# Nanobody design against an ASCH domain-containing protein

Target, an ASCH domain-containing protein: MNQKELIPNPEDRIMCVKVGKVKRENLYEMTRKYWKVDIIRARRATHVLAIVNGIVEEVYNPVDWKYTEDPKHIGRCEFLGVEDEHTTYIGKDVSAFYGKSQNPVKYINM

Starting nanobody (both chains numbered sequentially): QVQLQESGGGLVQAGGSLRLSCAASGSVTNIYRAGWYRQAPGKQREFVAISLNDLIFYAGSVKGRFTISRDNAKNTVYLQMNSLEPEDTAVYYCNVLASGGGYWGQGTQVTVSA

The predicted pose of the binder on its target:
Amino acid sequence: MNQKELIPNPEDRIMCVKVGKVKRENLYEMTRKYWKVDIIRARRATHVLAIVNGIVEEVYNPVDWKYTEDPKHIGRCEFLGVEDEHTTYIGKDVSAFYGKSQNPVKYINM
Amino acid sequence: QVQLQESGGGLVQAGGSLRLSCAASGSVTNIYRAGWYRQAPGKQREFVAISLNDLIFYAGSVKGRFTISRDNAKNTVYLQMNSLEPEDTAVYYCNVLASGGGYWGQGTQVTVSA
């Protein structure tokens, strides 16, 4: 099956997060925490894309971001969100947006 | 361009009620998310009640006591706060995420005395 490159809608403020190479249970919990990000920037995101092996596996709409209270992850952020049931992004390839970057977090339109 | 102004805060006894208002000045288009946040001394800002598209979310500590509503004719978001507790004491902020970006009000103090 050919995977098409992600074509972002211009109104969507997208945060992509790499959550691994193999899809695992509880993808929401893997995607929502614990990210070292600028919380002010993160709060402007309309879409968070869970990336598994370069492919969008799920899309969430963040409701709120906070600094995590877990002492093992001081300074990192987490969000509360819901699945985006109307998305067309699932299955799209985001590898070109990351290029050779080692950063698990990539922003699009923001 | 867009400015948000909260009002309706103040001092109230435990068990009382307050209604917060957040009025937007300027043109606000394509609102994605709007709601209320609060920050108590020594704590991080936390969400209270959020309208995201057609969905409404409440923090667990306020569910059943607080109600978010909106008057589109007045371009105003409200937070009705009932059965107030001393732990609700905080500065309350209005936030709007729209096509022009994210906007915050200056905050309004709510103090709940025992």

Every structure and binding outcome described here is a computational prediction, not a measurement.

## Round 1: L52I

L52I, in the binder's CDR2, lowers predicted affinity. Both isomers rest against V63 on a target strand. Binder R33 loses its contact with that valine, while framework Y37 and F47 gain hydrogen bonds to the target backbone. These mixed changes do not readily explain the decline, and the starting design remains the parent.

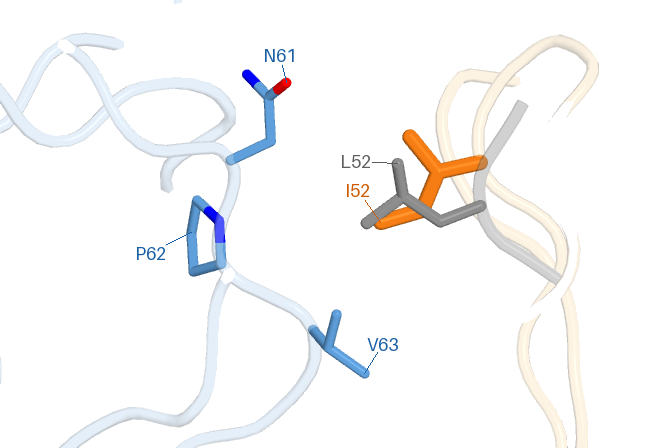
L52I beside target N61, P62 and V63, with the old side chain in gray, the new one in orange and target residues in blue. Only one of the repeated predictions is pictured each time, with dashes for its possible hydrogen bonds; only those that persist from model to model count as bonds in the text.

## Round 2: N53K

With N53K in CDR2, predicted affinity is higher. The asparagine has no consistent partner, whereas the lysine hydrogen-bonds to target N61, plausibly because its longer, flexible side chain can reach the amide. This variant becomes the parent.

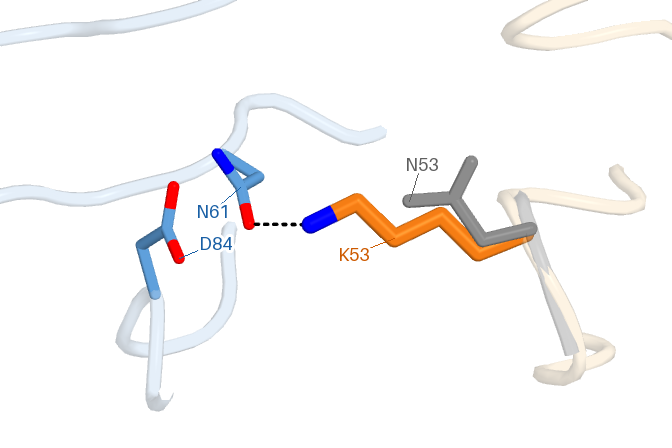
N53K with target N61 and D84.

## Round 3: Y32Q

Y32Q, in CDR1, gives much lower predicted affinity. The tyrosine lies against T46 in a target loop and hydrogen-bonds to its backbone, but glutamine keeps no stable contact. The bond from binder K53 to target N61 also disappears. A flexible amide seems a poor substitute for the broad ring, and the parent is kept.

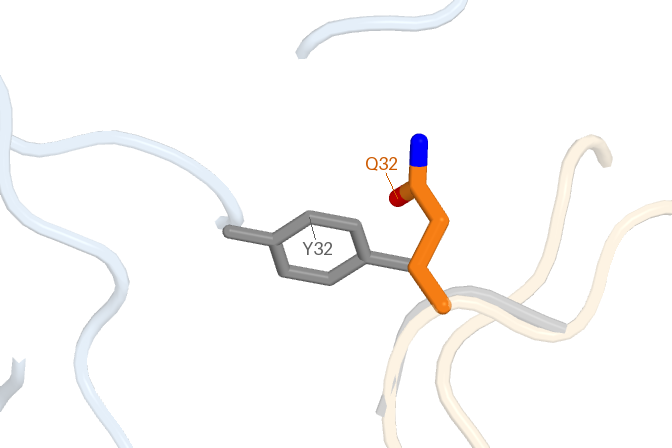
Y32Q, with the old binder laid onto the new pose and no target residue close enough to be drawn.

## Round 4: L52I + F57D + S99Q

Predicted affinity falls sharply with L52I + F57D + S99Q, and the variant cannot be placed reliably on the target. In the parent, binder L52 grazes the target strand, S99 in CDR3 hydrogen-bonds through its backbone to target R13, and F57 in CDR2 covers target V63 and V82. A charged aspartate facing those valines is a plausible liability, though its effect is not isolated. The parent stands.

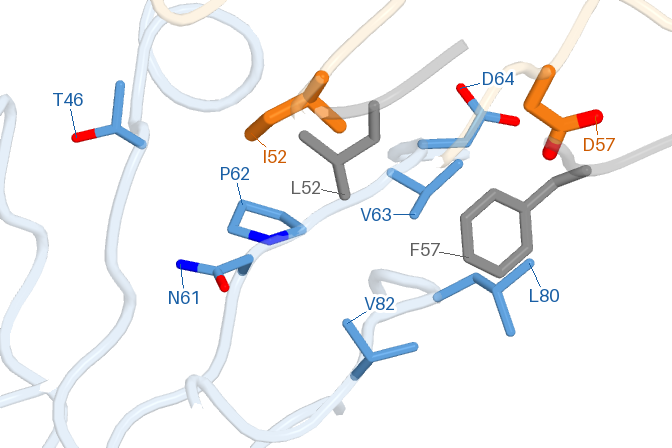
L52I and F57D with target residues including V63, L80 and V82.

## Round 5: Y32F + L55R + S99P

Y32F + L55R + S99P leaves predicted affinity about the same. Binder F32 gives up the tyrosine's hydrogen bond but contacts target T46, H47 and N61. In CDR2, where L55 only brushes target V82, arginine forms a salt bridge with target E85 and a hydrogen bond to the E83 backbone. Binder P99 keeps the backbone bond to target R13 and adds contact with E11.

Losses elsewhere may offset these gains, as binder R33, K53 and F57 let go of target R43, N61 and V63, respectively. The combination is not adopted.

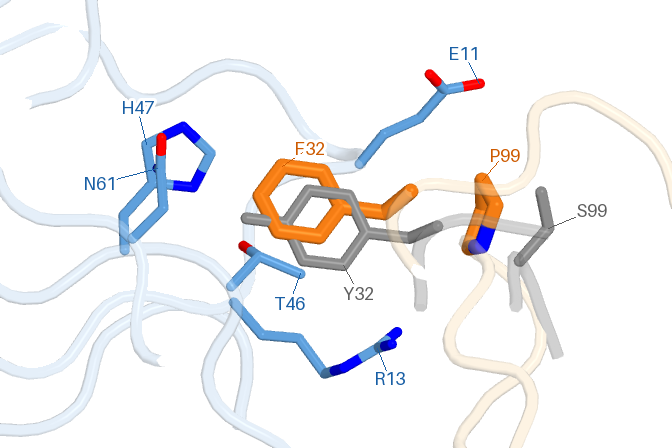
Y32F and S99P with target E11, R13, T46, H47 and N61.

## Round 6: L52I + L55R

L52I + L55R raises predicted affinity. Binder R55 again pairs with target E85 and bonds to the E83 backbone, while I52 stays at the margin of the target strand. Framework Y37 and F47 gain backbone hydrogen bonds at target V63 and D64, although binder K53 loses target N61 and binder R33 loses V63.

Since L52I alone is unfavorable in round 1, the new charge pair is the likelier source of the gain, but L55R is not tested separately. Both mutations carry forward.

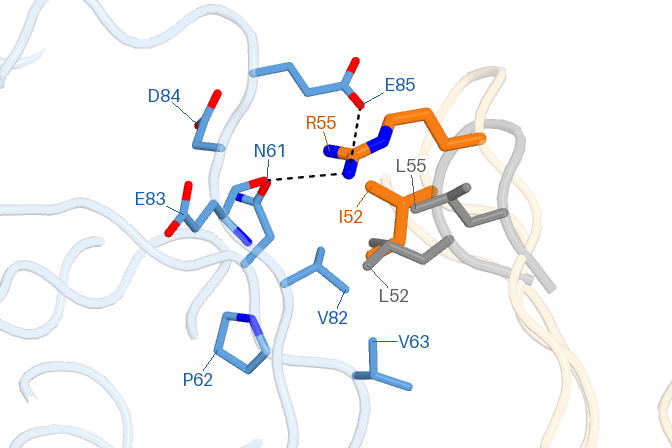
L55R and L52I with target residues including V63, E83 and E85.

## Round 7: Y32I

Y32I brings a large drop in predicted affinity. Isoleucine only skims target E11, R13 and T46, and the backbone bond from binder A98 to target R13 is lost. Binder R33 trades the backbone of target P62 for that of A45. Together with Y32Q, this suggests that the position needs a ring's shape and reach, beyond hydrophobicity alone. The parent retains Y32.

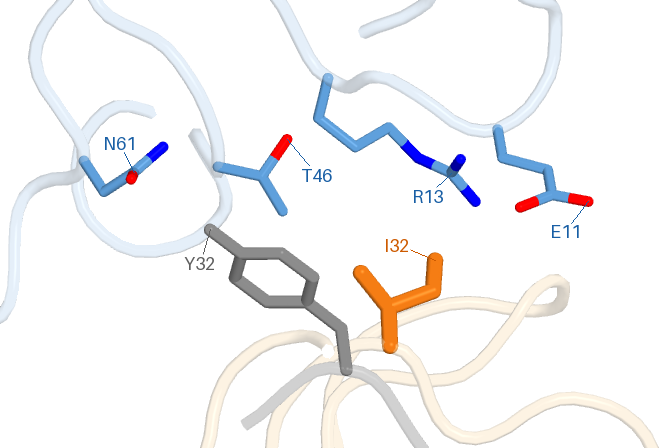
Y32I with target E11, R13, T46 and N61.

## Round 8: I52R + L97I + G102P

For I52R + L97I + G102P, predicted affinity is far lower, and no dependable binding orientation emerges. In the parent, I52 borders target N61 to V63, and in CDR3, L97 rests against R44 on a target helix, with G102 close by. A bulky charge beside the strand or a stiffened CDR3 could each disturb the fit, but the causes cannot be separated. The parent is unchanged.

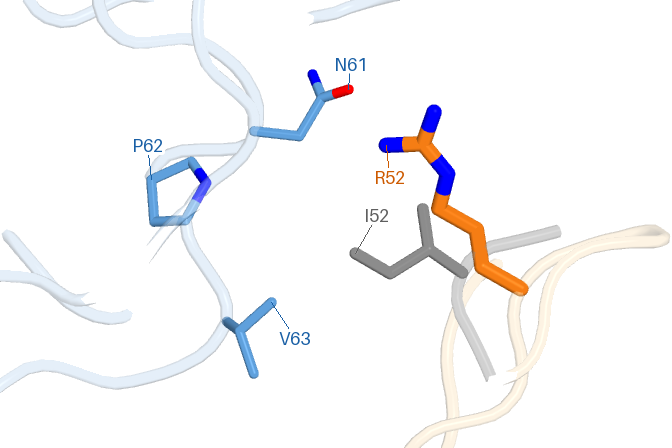
I52R near target N61, P62 and V63, with the variant laid onto the earlier design's pose.

## Round 9: I52L + L97F + S99A

I52L + L97F + S99A lowers predicted affinity substantially. Binder L52 now contacts target N61, and F97 spreads across target R43 and R44, but A99 lacks the serine's backbone bond to target R13. Binder Y32 and R55 also lose their hydrogen bonds to target T46 and E83. The added contacts apparently fail to compensate for losses across the interface, and the variant is dropped.

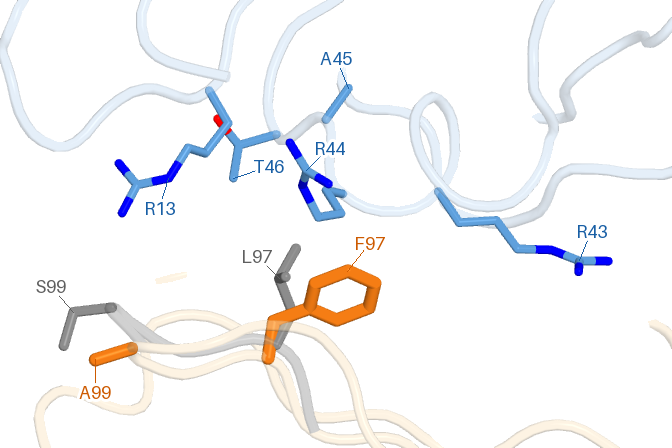
L97F and S99A with target residues including R13, R43 and R44.

## Round 10: R33E

Predicted affinity is much lower with R33E in CDR1, and the modelled placement becomes uncertain. The parent's arginine hydrogen-bonds to the backbone of target R43 and P62, linking a helix and a strand. Glutamate is shorter and cannot donate hydrogen bonds to backbone carbonyls, which probably explains the loss. R33 stays.

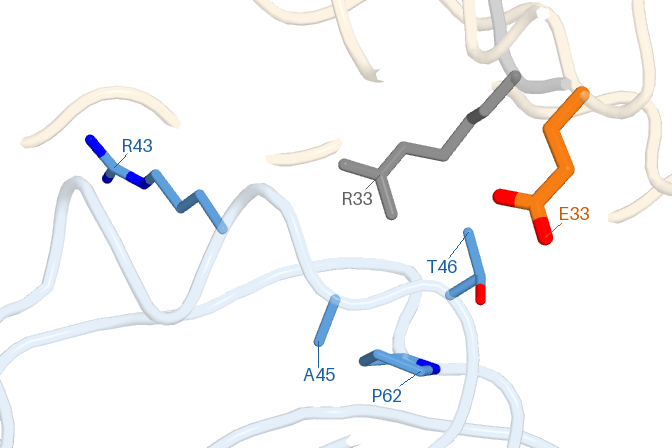
R33E with target R43, A45, T46 and P62.

## Round 11: I52Y

I52Y reduces predicted affinity by a wide margin and yields no trustworthy model of the complex. The isoleucine makes only light contact with target N61, P62 and V63, yet this evidently does not make the position freely replaceable. A large ring may crowd the strand or its own neighbors. The parent keeps I52.

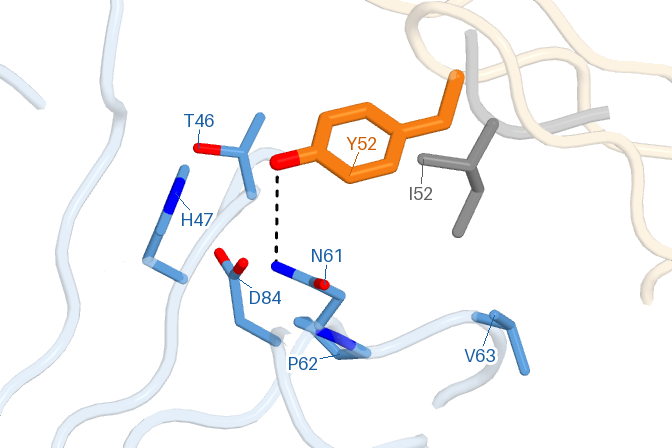
I52Y with target residues including N61, P62 and V63.

## Round 12: I52Y + A98N

I52Y + A98N also has far lower predicted affinity than the parent. Here the tyrosine settles against target N61, but binder Y32 loses its bond to target T46, and binder R55 its salt bridge with E85. In CDR3, N98 merely grazes target R13, which A98 holds by a backbone bond. The pattern is consistent with a bulky residue 52 unsettling nearby contacts, though A98N may contribute. Neither mutation is kept.

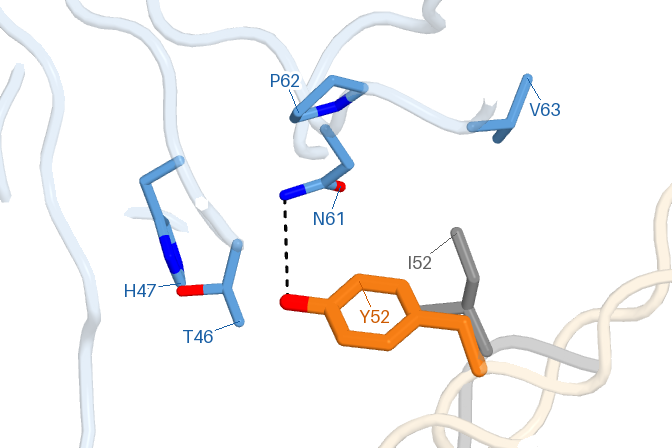
I52Y with target T46, H47, N61, P62 and V63.

## Round 13: I50T + I52P + G101R

A steep fall in predicted affinity follows I50T + I52P + G101R. In CDR2, T50 still meets target V63 but offers it a more polar surface, and P52 only brushes it. In CDR3, R101 finds no lasting partner, and binder A98 and S99 lose their backbone bonds to target R13, although G100 gains one to R44. Repulsion between the new arginine and target R13 is one possible cause. The parent remains.

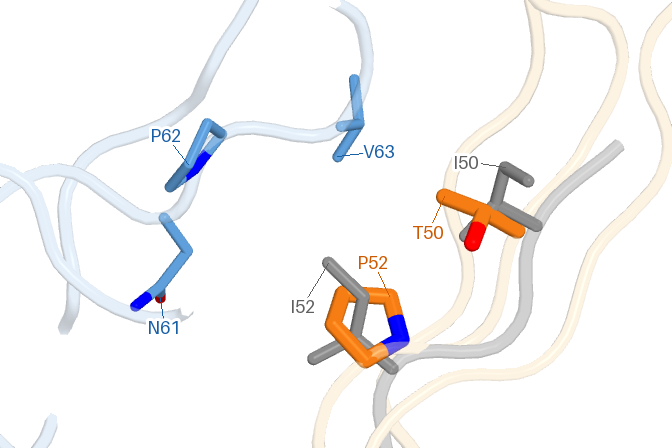
I50T and I52P with target N61, P62 and V63.

## Round 14: R33W + S99K

R33W + S99K gives much lower predicted affinity, with no reliable docking position. Rigid tryptophan is unlikely to reproduce the arginine's bonds to the backbone of target R43 and P62. Lysine also puts a positive charge where binder S99 meets target R13. Either could matter, and both are discarded.

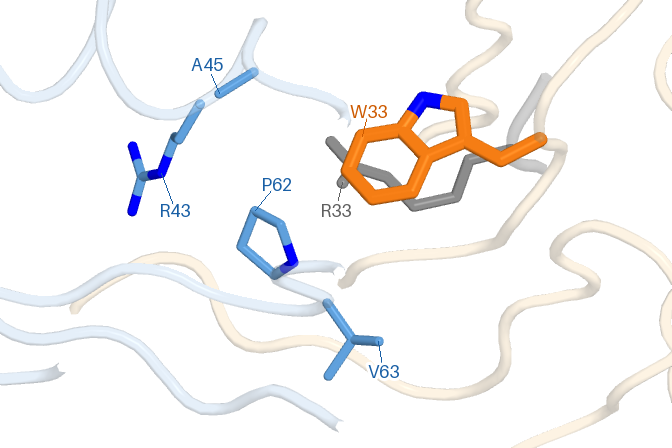
R33W with target R43, A45, P62 and V63.

## Round 15: R33I + G100D

With R33I + G100D, predicted affinity is again far lower and the binding mode is unresolved. Isoleucine has no side-chain donor to replace that of binder R33. An aspartate in place of binder G100, which lies near target R13, might attract that arginine, but any such benefit fails to rescue the pair. The parent is retained.

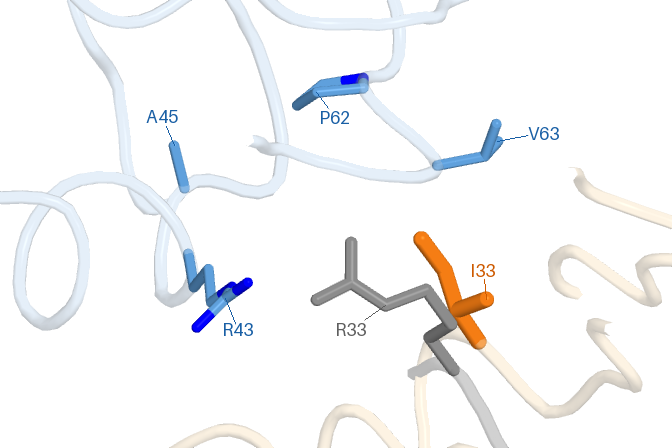
R33I with target R43, A45, P62 and V63.

## Round 16: Y32N + F57W

Y32N + F57W markedly lowers predicted affinity. Binder N32 still touches target T46 but lacks the hydrogen bond to its backbone, while W57 contacts target V82 as the phenylalanine does. Loss of the ring at position 32 would fit rounds 3 and 7, although a cost from the larger tryptophan cannot be excluded. Neither carries forward.

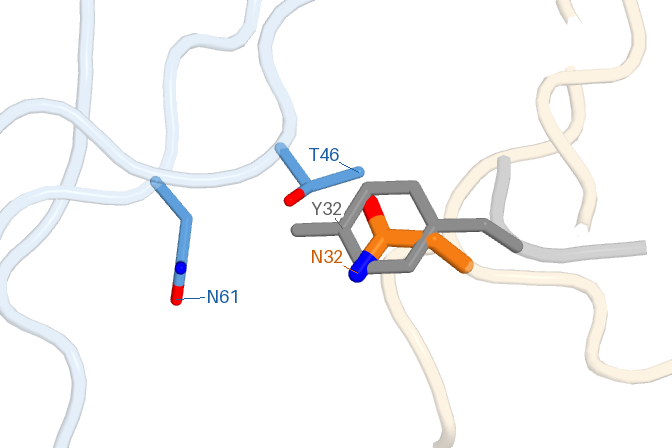
Y32N with target T46 and N61.

## Round 17: G102N

G102N, in CDR3, yields higher predicted affinity. Glycine lies at the edge of target R44, and asparagine extends this faint contact to R43. Meanwhile, binder R33 loses its hydrogen bond to target R43, and binder S99 its bond to R13. The contacts therefore do not explain the gain, which might instead reflect loop conformation. The variant becomes the parent.

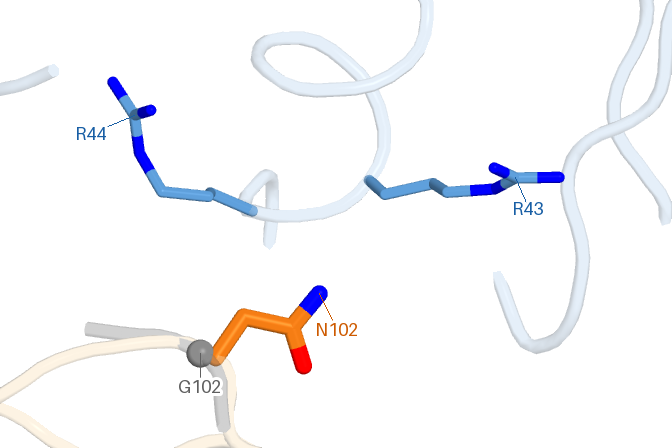
G102N with target R43 and R44.

## Round 18: R55H

Predicted affinity is lower with R55H. The shorter, mostly neutral histidine only grazes target H86, giving up the salt bridge with E85 and the hydrogen bond to the E83 backbone. Binder R33 regains its bond to target R43, apparently without making up the difference. This single mutation supports a role for arginine's reach and charge, and R55 is kept.

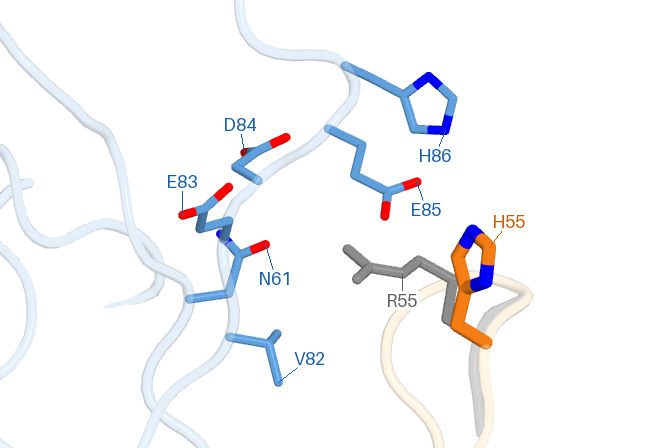
R55H with target residues including E83, E85 and H86.

## Round 19: Y32F + S99P + G100S

Y32F + S99P + G100S increases predicted affinity. Binder F32 exchanges the tyrosine's hydrogen bonds to target T46 and N61 for ring contacts with T46, H47 and N61. Where S99 only skims target R13, P99 lies against E11 and bonds through its backbone to R13 and R44. Binder S100 adds a faint contact with target R44, binder N30 gains a hydrogen bond to E11, and binder L97 reaches T46.

Proline may hold CDR3 in a suitable shape, but no single mutation can be credited. Y32F and S99P also appear in the neutral round 5, so their value may depend on context. All three mutations are adopted.

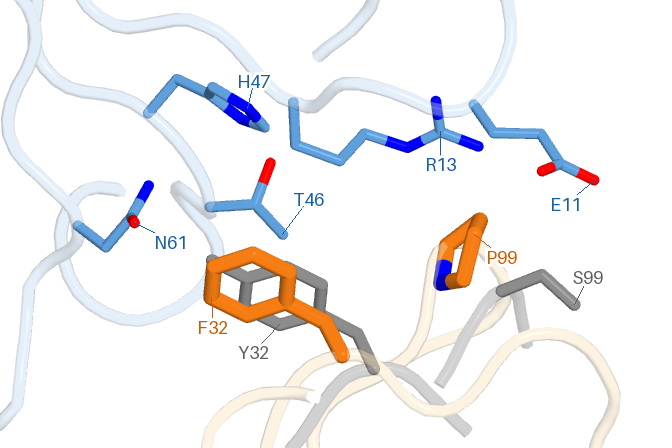
Y32F and S99P with target E11, R13, T46, H47 and N61.

## The best design and what the target favors

The round 19 variant, Y32F + L52I + N53K + L55R + S99P + G100S + G102N relative to the start, is the best overall. Its predicted affinity is much higher than the starting design's, and its interface is modelled with confidence.

Final sequence: QVQLQESGGGLVQAGGSLRLSCAASGSVTNIFRAGWYRQAPGKQREFVAISIKDRIFYAGSVKGRFTISRDNAKNTVYLQMNSLEPEDTAVYYCNVLAPSGNYWGQGTQVTVSA

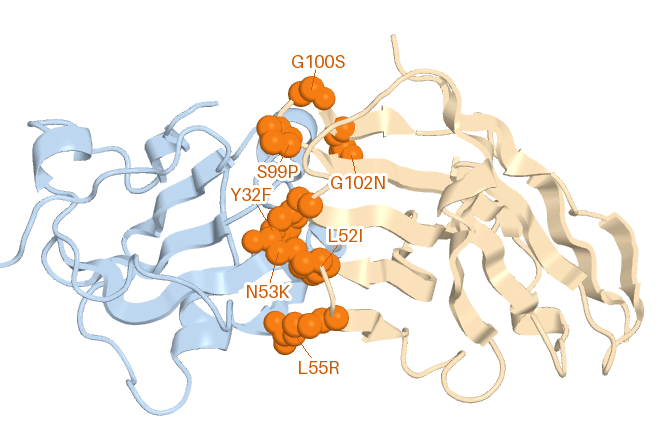
The final complex, with the target in pale blue, the binder in pale orange and side chains that differ from the start as orange spheres.

The predictions favor a nonpolar surface facing the target's strands. Binder F47, I50 and F57 together cover target V63, L80 and V82, while framework Y37, F47 and Q44 hydrogen-bond to target V63, D64 and Y67. Those framework residues are never varied, so their role is inferred from contacts alone.

The clearest preferences are an aromatic ring at binder position 32, against target T46, and arginine at 33, donating to the backbone of target P62. Arginine is also favored at 55, where it reaches target E83 and E85. Lysine at 53 helps when introduced, although its bond to target N61 does not persist. In CDR3, the predictions favor L97 against target R44 and T46, a backbone able to bond to target R13 and R44, as with P99, and asparagine over glycine at 102.

The modelled results argue against losing the ring at 32, replacing R33, or moving beyond leucine or isoleucine at 52. Polar residues at 50 or 57 and extra positive charge in CDR3 also look unfavorable, though they appear only in combinations. Binder R45 already sits close to the like charge of target R43, a further reason for caution about adding basic residues near the target's arginines.